Designing a nanobody against an acyl carrier protein

The target is an acyl carrier protein from an unclassified member of the Acidobacteriota, part of a family that carries growing acyl chains between enzymes. The site is a mostly helical surface where hydrophobic and charged side chains lie close together.

The target sequence is: MNADEIRTAIRKSVNRITGVAADDIRDTSSYRDDLGLDSLSMLELTVDIEYAFKIKVPEERLATIKTVNDTIQLVQEFLPAQA

The starting binder is a nanobody of 117 residues: QVQLQESGGGLVEAGGSLRLSCLGSGLISSLSITGWFRQAPGKEREFVASIFSETGNTNYADSVKGRFTISRDNAKNTVYLQMSSLKPEDTAVYYCAGFRPYSPPVWGQGTQVTVSS

Predicted structure:
Amino acid sequence: MNADEIRTAIRKSVNRITGVAADDIRDTSSYRDDLGLDSLSMLELTVDIEYAFKIKVPEERLATIKTVNDTIQLVQEFLPAQA
Amino acid sequence: QVQLQESGGGLVEAGGSLRLSCLGSGLISSLSITGWFRQAPGKEREFVASIFSETGNTNYADSVKGRFTISRDNAKNTVYLQMSSLKPEDTAVYYCAGFRPYSPPVWGQGTQVTVSS
Repeated sequence: MNADEIRTAIRKSVNRITGVAADDIRDTSSYRDDLGLDSLSMLELTVDIEYAFKIKVPEERLATIKTVNDTIQLVQEFLPAQA
Repeated sequence: QVQLQESGGGLVEAGGSLRLSCLGSGLISSLSITGWFRQAPGKEREFVASIFSETGNTNYADSVKGRFTISRDNAKNTVYLQMSSLKPEDTAVYYCAGFRPYSPPVWGQGTQVTVSS
């Protein structure tokens, strides 16, 4: 799974949750400060991403996610390296 | 669209137990994740527990780990929240929610849990 596919999934989810246009969602965008996600919205995002990539994100790692890029890296970390 | 209905709330003494039920009007197994959230007066709604339909994997808020257990019974189309060692700070309206990928969550109407000291 490459970064472009992961970015597209995140943008789709954030657009659905917040209404922010996908083109305005950049890798450097902060979920809370730039995109306005609250605690429930972050969970919705996690649900979408966990389903899309068949991964389970530990709760403590969720707390460290601040930007779209953080999420891309996290998904890459939890995807099977040798599927 | 799946509709969710909570039951099992009530008044209980501190240290007691309750089991909440979340019954679906459609198949709960069609939801990617089913979970419990709660909202105390004057506070934001917070995550309590979730169960992933495909794997059965569970997640819990730190505040309830070791005391609450989420489970699923597909034959009864029901998700449960077993609450033990209840504390006054667990007092809240408890909501069942269902999540499908890239879709709005579906919510139940809520059930009140009150823990007296």

Residues are numbered sequentially along each chain, not by an antibody scheme, and all mutations are in the binder. None of these binders has been made or tested, so every structure and outcome is a prediction.

Round 1 tries N59H in CDR2, where the asparagine rests against the target's E59. The variant ranks about the same, and the starting sequence remains the working design. The histidine finds no steady partner, which suggests that the asparagine's contact contributes little.

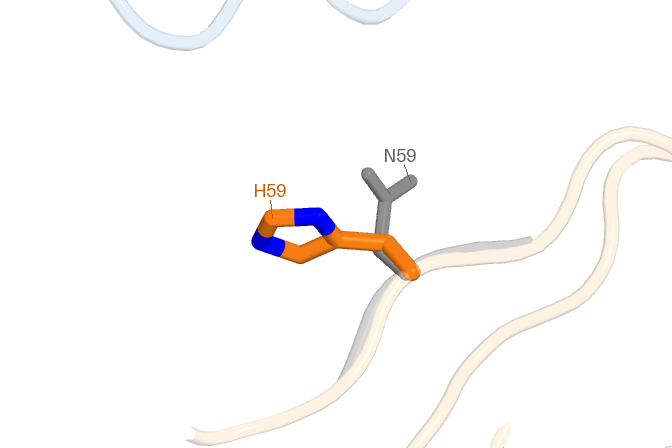
N59H, with the old binder laid onto the new pose, the old side chain gray and the new one orange; target residues, blue in close-ups, are too distant to appear. Dashes in these pictures mark polar contacts in a single prediction; the text follows the consensus of the predictions, so the two can differ.

Round 2 makes F99Y+Y102N in CDR3. F99 touches the target's V47, while Y102 lies against the target's K12, S13 and D48 and hydrogen-bonds to the backbone of A9. The pair ranks worse and is dropped. No reliable pose emerges, so the loss of the ring at 102 is only a plausible cause.

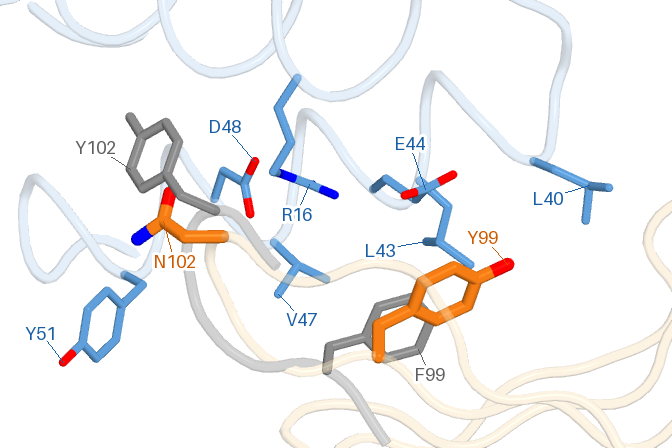
F99Y+Y102N, with target residues including R16, V47, D48 and Y51.

Round 3 tests P101L+S103V. The proline sits against the target's Y51, and the serine's backbone hydrogen-bonds to the target's R16. This ranks far worse. The binder cannot be placed with confidence; perhaps losing a proline and adding a branched side chain disturbs the shape of CDR3.

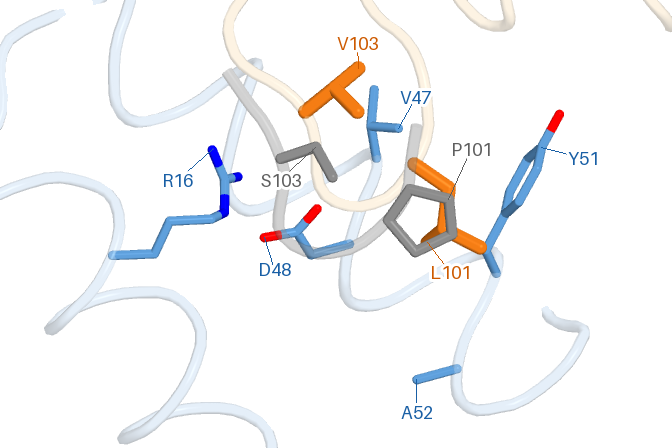
P101L+S103V beside target residues R16, V47, D48, Y51 and A52.

Round 4, P101L+Y102D, replaces both the proline on the target's Y51 and the tyrosine on its K12, S13 and D48. It also ranks far worse. The pose is uncertain, though an aspartate would give up aromatic packing and could bring negative charge near the target's D48.

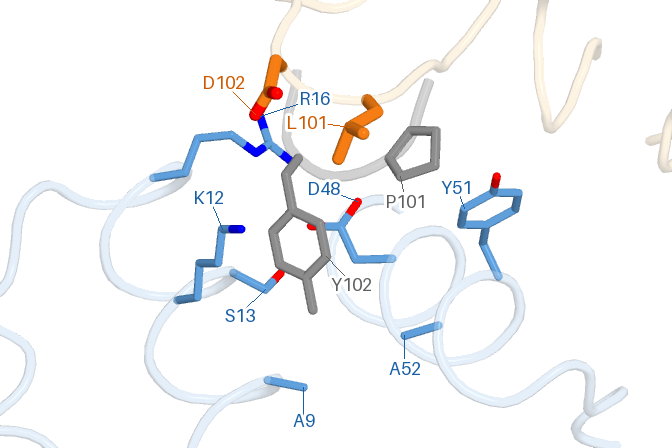
P101L+Y102D laid onto the earlier design's pose, with target residues including K12, S13, D48 and Y51.

Round 5 makes E54Q+R100K. E54 in CDR2 has no steady target contact, and R100 in CDR3 only grazes the target's D48. The ranking hardly moves, and neither mutation is kept. Q54 reaches the target's K56 and K100 brushes its V47 and D48, apparently with little net effect.

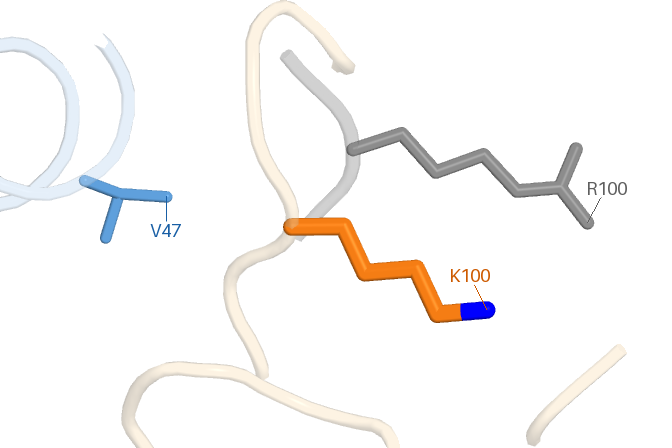
R100K near the target's V47.

Round 6 tries P101M+Y102L, putting flexible hydrophobic side chains where the proline meets the target's Y51 and the tyrosine meets its K12, S13 and D48. The result ranks worse. There is no dependable pose to explain it, but hydrophobic character alone seems insufficient for this stretch.

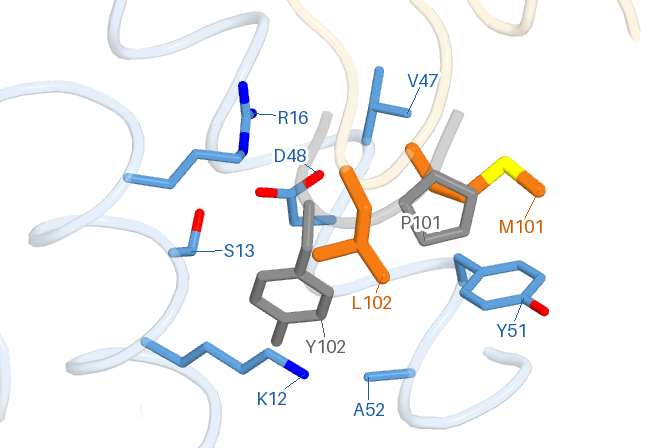
P101M+Y102L, with target residues including K12, S13, D48 and Y51.

Round 7 makes F99L, changing the CDR3 ring that touches the target's V47. It ranks better and becomes the working design. The leucine nestles among the target's L40, L43, E44 and V47. The binder's P105 also gains the target's L40, while its framework F37 loses the target's L43. A smaller, branched side chain probably fits this helical surface more closely than a flat ring.

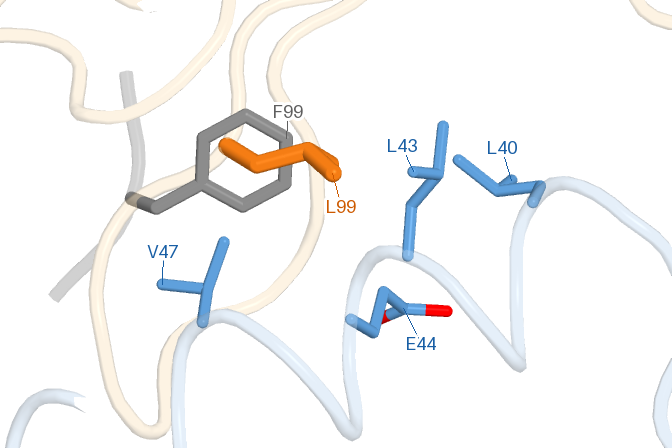
F99L among target residues L40, L43, E44 and V47.

Round 8 introduces charges with P101R+P104E. P101 now touches the target's V47 and Y51, while P104 just skims its R16. The variant ranks far worse. E104 forms a salt bridge with R16 but also sits near the target's negative E44. R101 keeps only Y51, and the binder's Y102 loses its bond to the target's A9. Repulsion and the loss of loop-stiffening prolines may outweigh the salt bridge.

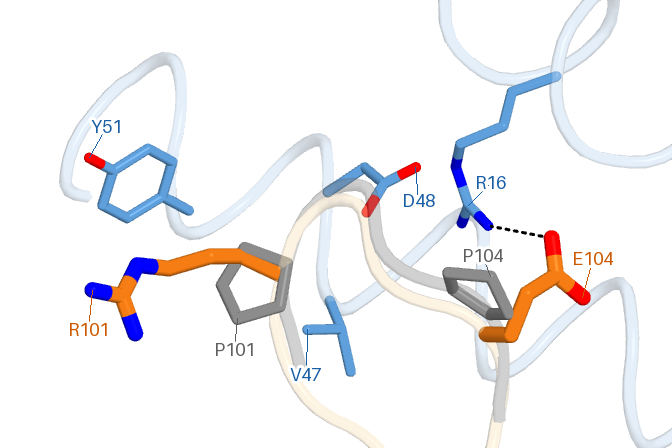
P101R+P104E with target residues R16, V47, D48 and Y51.

Round 9 tests N59Q+Y102F. N59 touches the target's E59; Y102 lies against the target's K12, S13, D48 and Y51, with its hydroxyl bonded to the A9 backbone. This ranks better, and both mutations carry forward. Q59 still touches E59. F102 gives up the A9 bond, keeps the packing and its backbone bond to D48, and adds the target's A52. The ring may settle better without a hydroxyl, although this round cannot separate the two mutations.

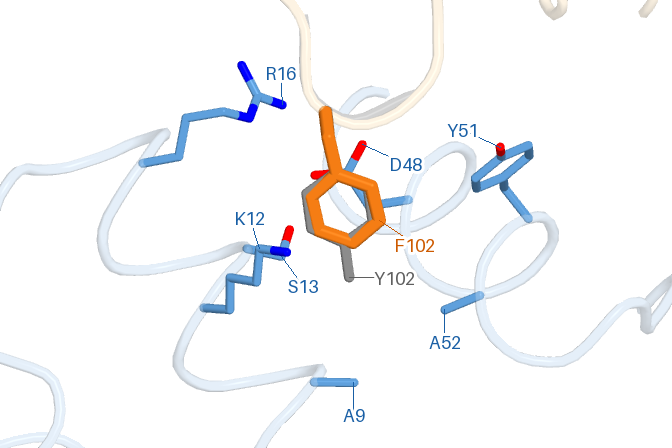
Y102F, with target residues including A9, D48, Y51 and A52.

Round 10 makes E54R+L99F. In the working design, E54 now forms a salt bridge with the target's K56, and L99 contacts the target's L40, L43, E44 and V47. The combination ranks far worse. R54 puts a positive charge beside K56, F99 misses V47, and the binder's P105 loses L40. Charge repulsion and the reversal of round 7 probably both contribute.

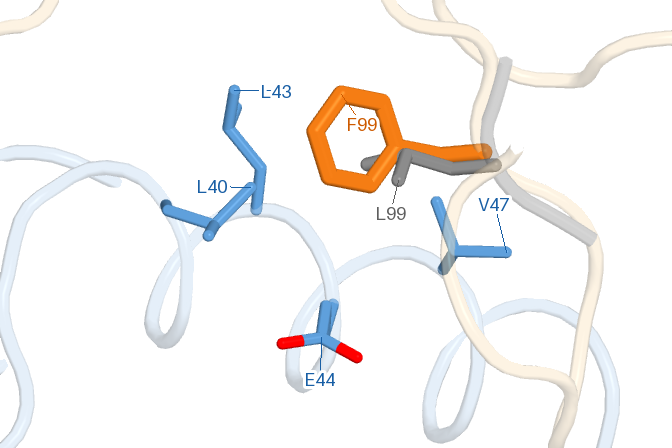
L99F among target residues L40, L43, E44 and V47.

Round 11 adds bulk with S32W+S103W. S32 in CDR1 touches the target's V47, and S103 bonds through its backbone to the target's R16. It ranks worse. W32 spreads across the target's V47, E50 and Y51, while W103 merely keeps the backbone bond. The binder's E54 and L99 lose their packing on K56 and V47 respectively, so the large rings may be displacing useful neighbors.

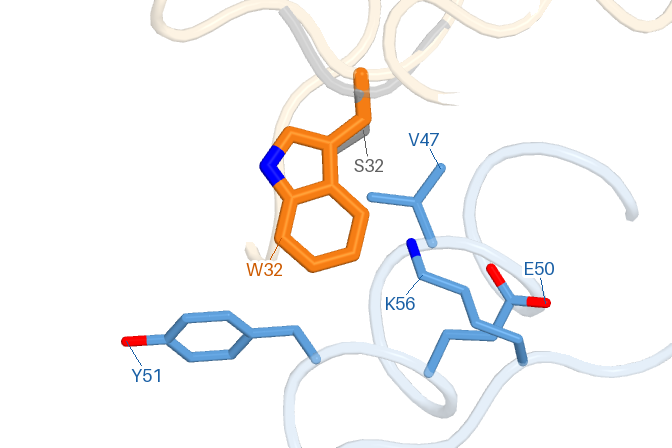
S32W with target residues V47, E50, Y51 and K56.

Round 12 tries F102L+P105G. F102 spans the target's K12, S13, D48, Y51 and A52, and P105 rests on its L40 and E44. The pair ranks far worse. L102 holds only D48 and Y51, G105 trades packing for a backbone bond to E44, and the binder's E54 no longer packs against the target's K56. Less buried surface and a looser loop are likely costs.

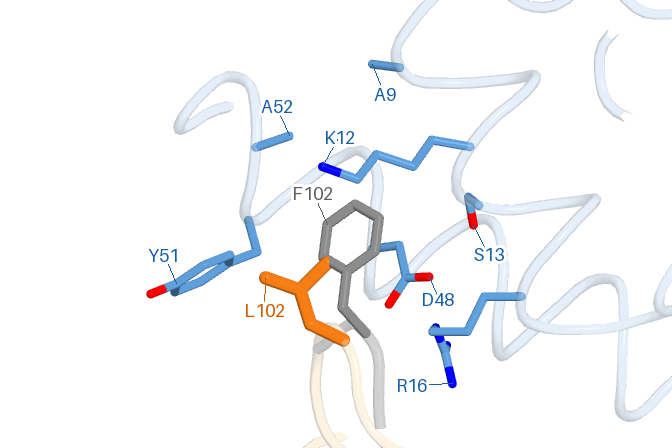
F102L, with target residues including K12, S13, D48, Y51 and A52.

Round 13 makes S32H+I33A in CDR1, where the serine touches the target's V47 and the isoleucine its L43 and V47. The variant ranks better and is the new working design. H32 keeps V47 and hydrogen-bonds to the target's E50, while A33 scarcely reaches V47. The binder's S50 and F52 now meet L43, and F52 also meets E50, although the binder's F47 loses L43 and its L99 loses the target's L40. Trimming position 33 may let CDR2 move closer, but neither mutation can take the credit alone.

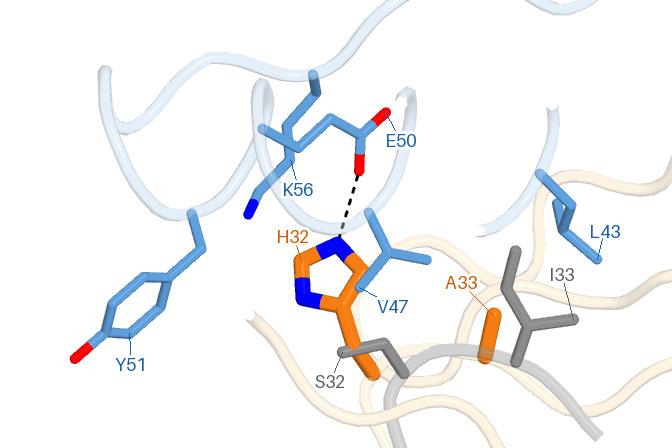
S32H+I33A with target residues L43, V47, E50, Y51 and K56.

Round 14 tests H32S+P104G. The histidine contacts the target's V47 and E50, and the proline lightly brushes its R16. This ranks worse. S32 retains only V47, and G104 grazes the target's R16 and E44. The binder's F52 and Q59 lose the target's E50 and L62 respectively. The histidine's reach, the proline's stiffness or both may be missed.

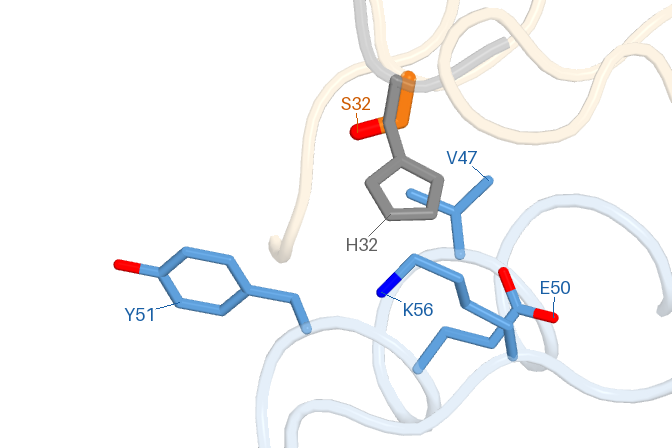
H32S with target residues V47, E50, Y51 and K56.

Round 15 makes P101S alone, replacing the proline that lies on the target's V47 and Y51. The serine ranks worse. It keeps Y51 but not V47, and the binder's Q59 comes away from the target's L62. Proline likely supplies both a nonpolar surface and a suitable bend, consistent with the earlier variants that replace it.

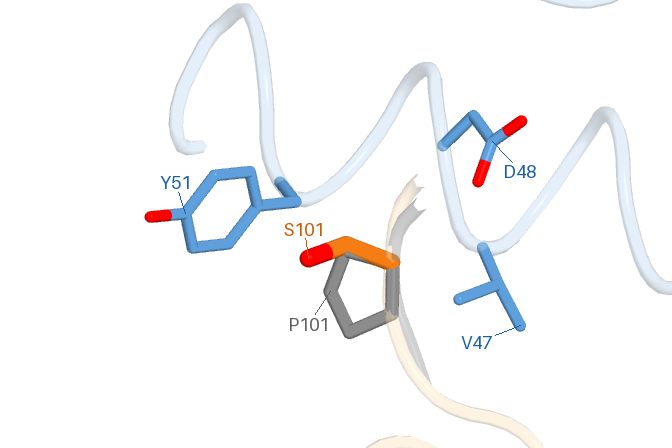
P101S beside target residues V47, D48 and Y51.

Round 16 tries S50A+F102Y. S50 in CDR2 touches the target's L43, and F102 covers the target's K12, S13, D48, Y51 and A52. The result ranks worse. A50 keeps L43, while Y102 regains the bond to the target's A9 but loses A52. The binder's F47 and Y60 gain backbone bonds to the target's S39 and E59, and its Q59 loses the target's L62. As in round 9, snug packing may matter more than extra hydrogen bonds, though S50A could share the blame.

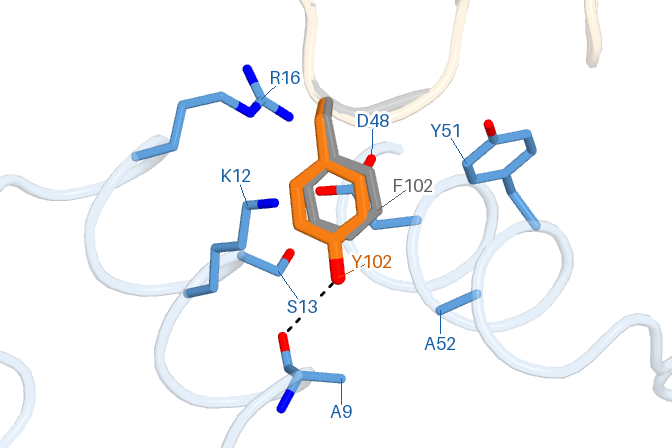
F102Y, with target residues including A9, D48, Y51 and A52.

Round 17, H32S+F102L, changes the histidine on the target's V47 and E50 along with that same broadly packed phenylalanine. It ranks worse. S32 loses E50 and L102 loses the target's K12, S13 and A52. A new backbone bond from the binder's T58 to the target's E59 apparently cannot make up for the smaller side chains.

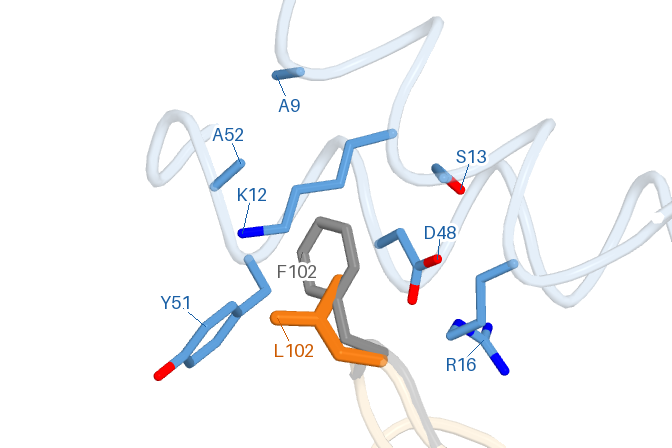
F102L, with target residues including K12, S13, D48, Y51 and A52.

Round 18 makes I28T+T55S. I28 in CDR1 has no steady target contact, and T55 in CDR2 leans on the target's K56. The pair ranks better and is kept. T28 still has no steady partner and S55 still touches K56, while the binder's H32 gains the target's Y51 and loses its bond to E50. These contacts do not clearly explain the gain.

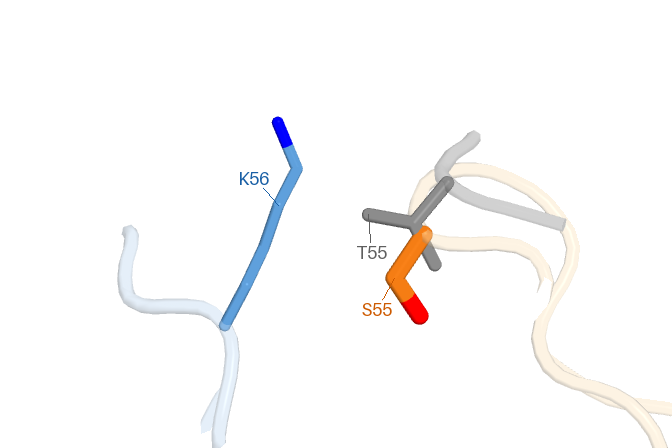
T55S beside the target's K56.

The best design overall carries I28T+S32H+I33A+T55S+N59Q+F99L+Y102F. It ranks far better than the start, and its interface is predicted with confidence.

Its sequence is: QVQLQESGGGLVEAGGSLRLSCLGSGLTSSLHATGWFRQAPGKEREFVASIFSESGNTQYADSVKGRFTISRDNAKNTVYLQMSSLKPEDTAVYYCAGLRPFSPPVWGQGTQVTVSS

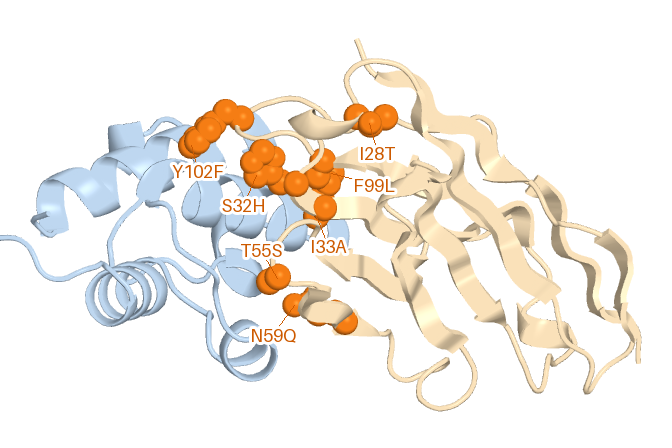
The final complex, with the target pale blue, the binder pale orange and side chains that differ from the start as orange spheres.

For this target, the predictions favor a closely fitting, largely nonpolar CDR3. Leucine suits position 99, against the target's L43 and V47, and proline suits 101, against its V47 and Y51. Position 102 appears to need an aromatic ring, preferably phenylalanine, reaching from the target's K12 and S13 to its D48, Y51 and A52, though it is never mutated alone. The backbone at 102 and 103 bonds to the target's D48 and R16, while the binder's P105, F37 and W107 cover the target's L40.

Around that core, the favored design pairs histidine at 32 with a small residue at 33, lays the binder's F52 across the target's L43, T46, V47 and E50, and keeps an acidic residue at 54 opposite the target's K56. The predictions disfavor replacing P101. On the less direct evidence of paired mutations, they also disfavor removing the other CDR3 prolines, losing the ring at 102, putting tryptophans at 32 and 103, and placing like charges beside the target's E44 or K56.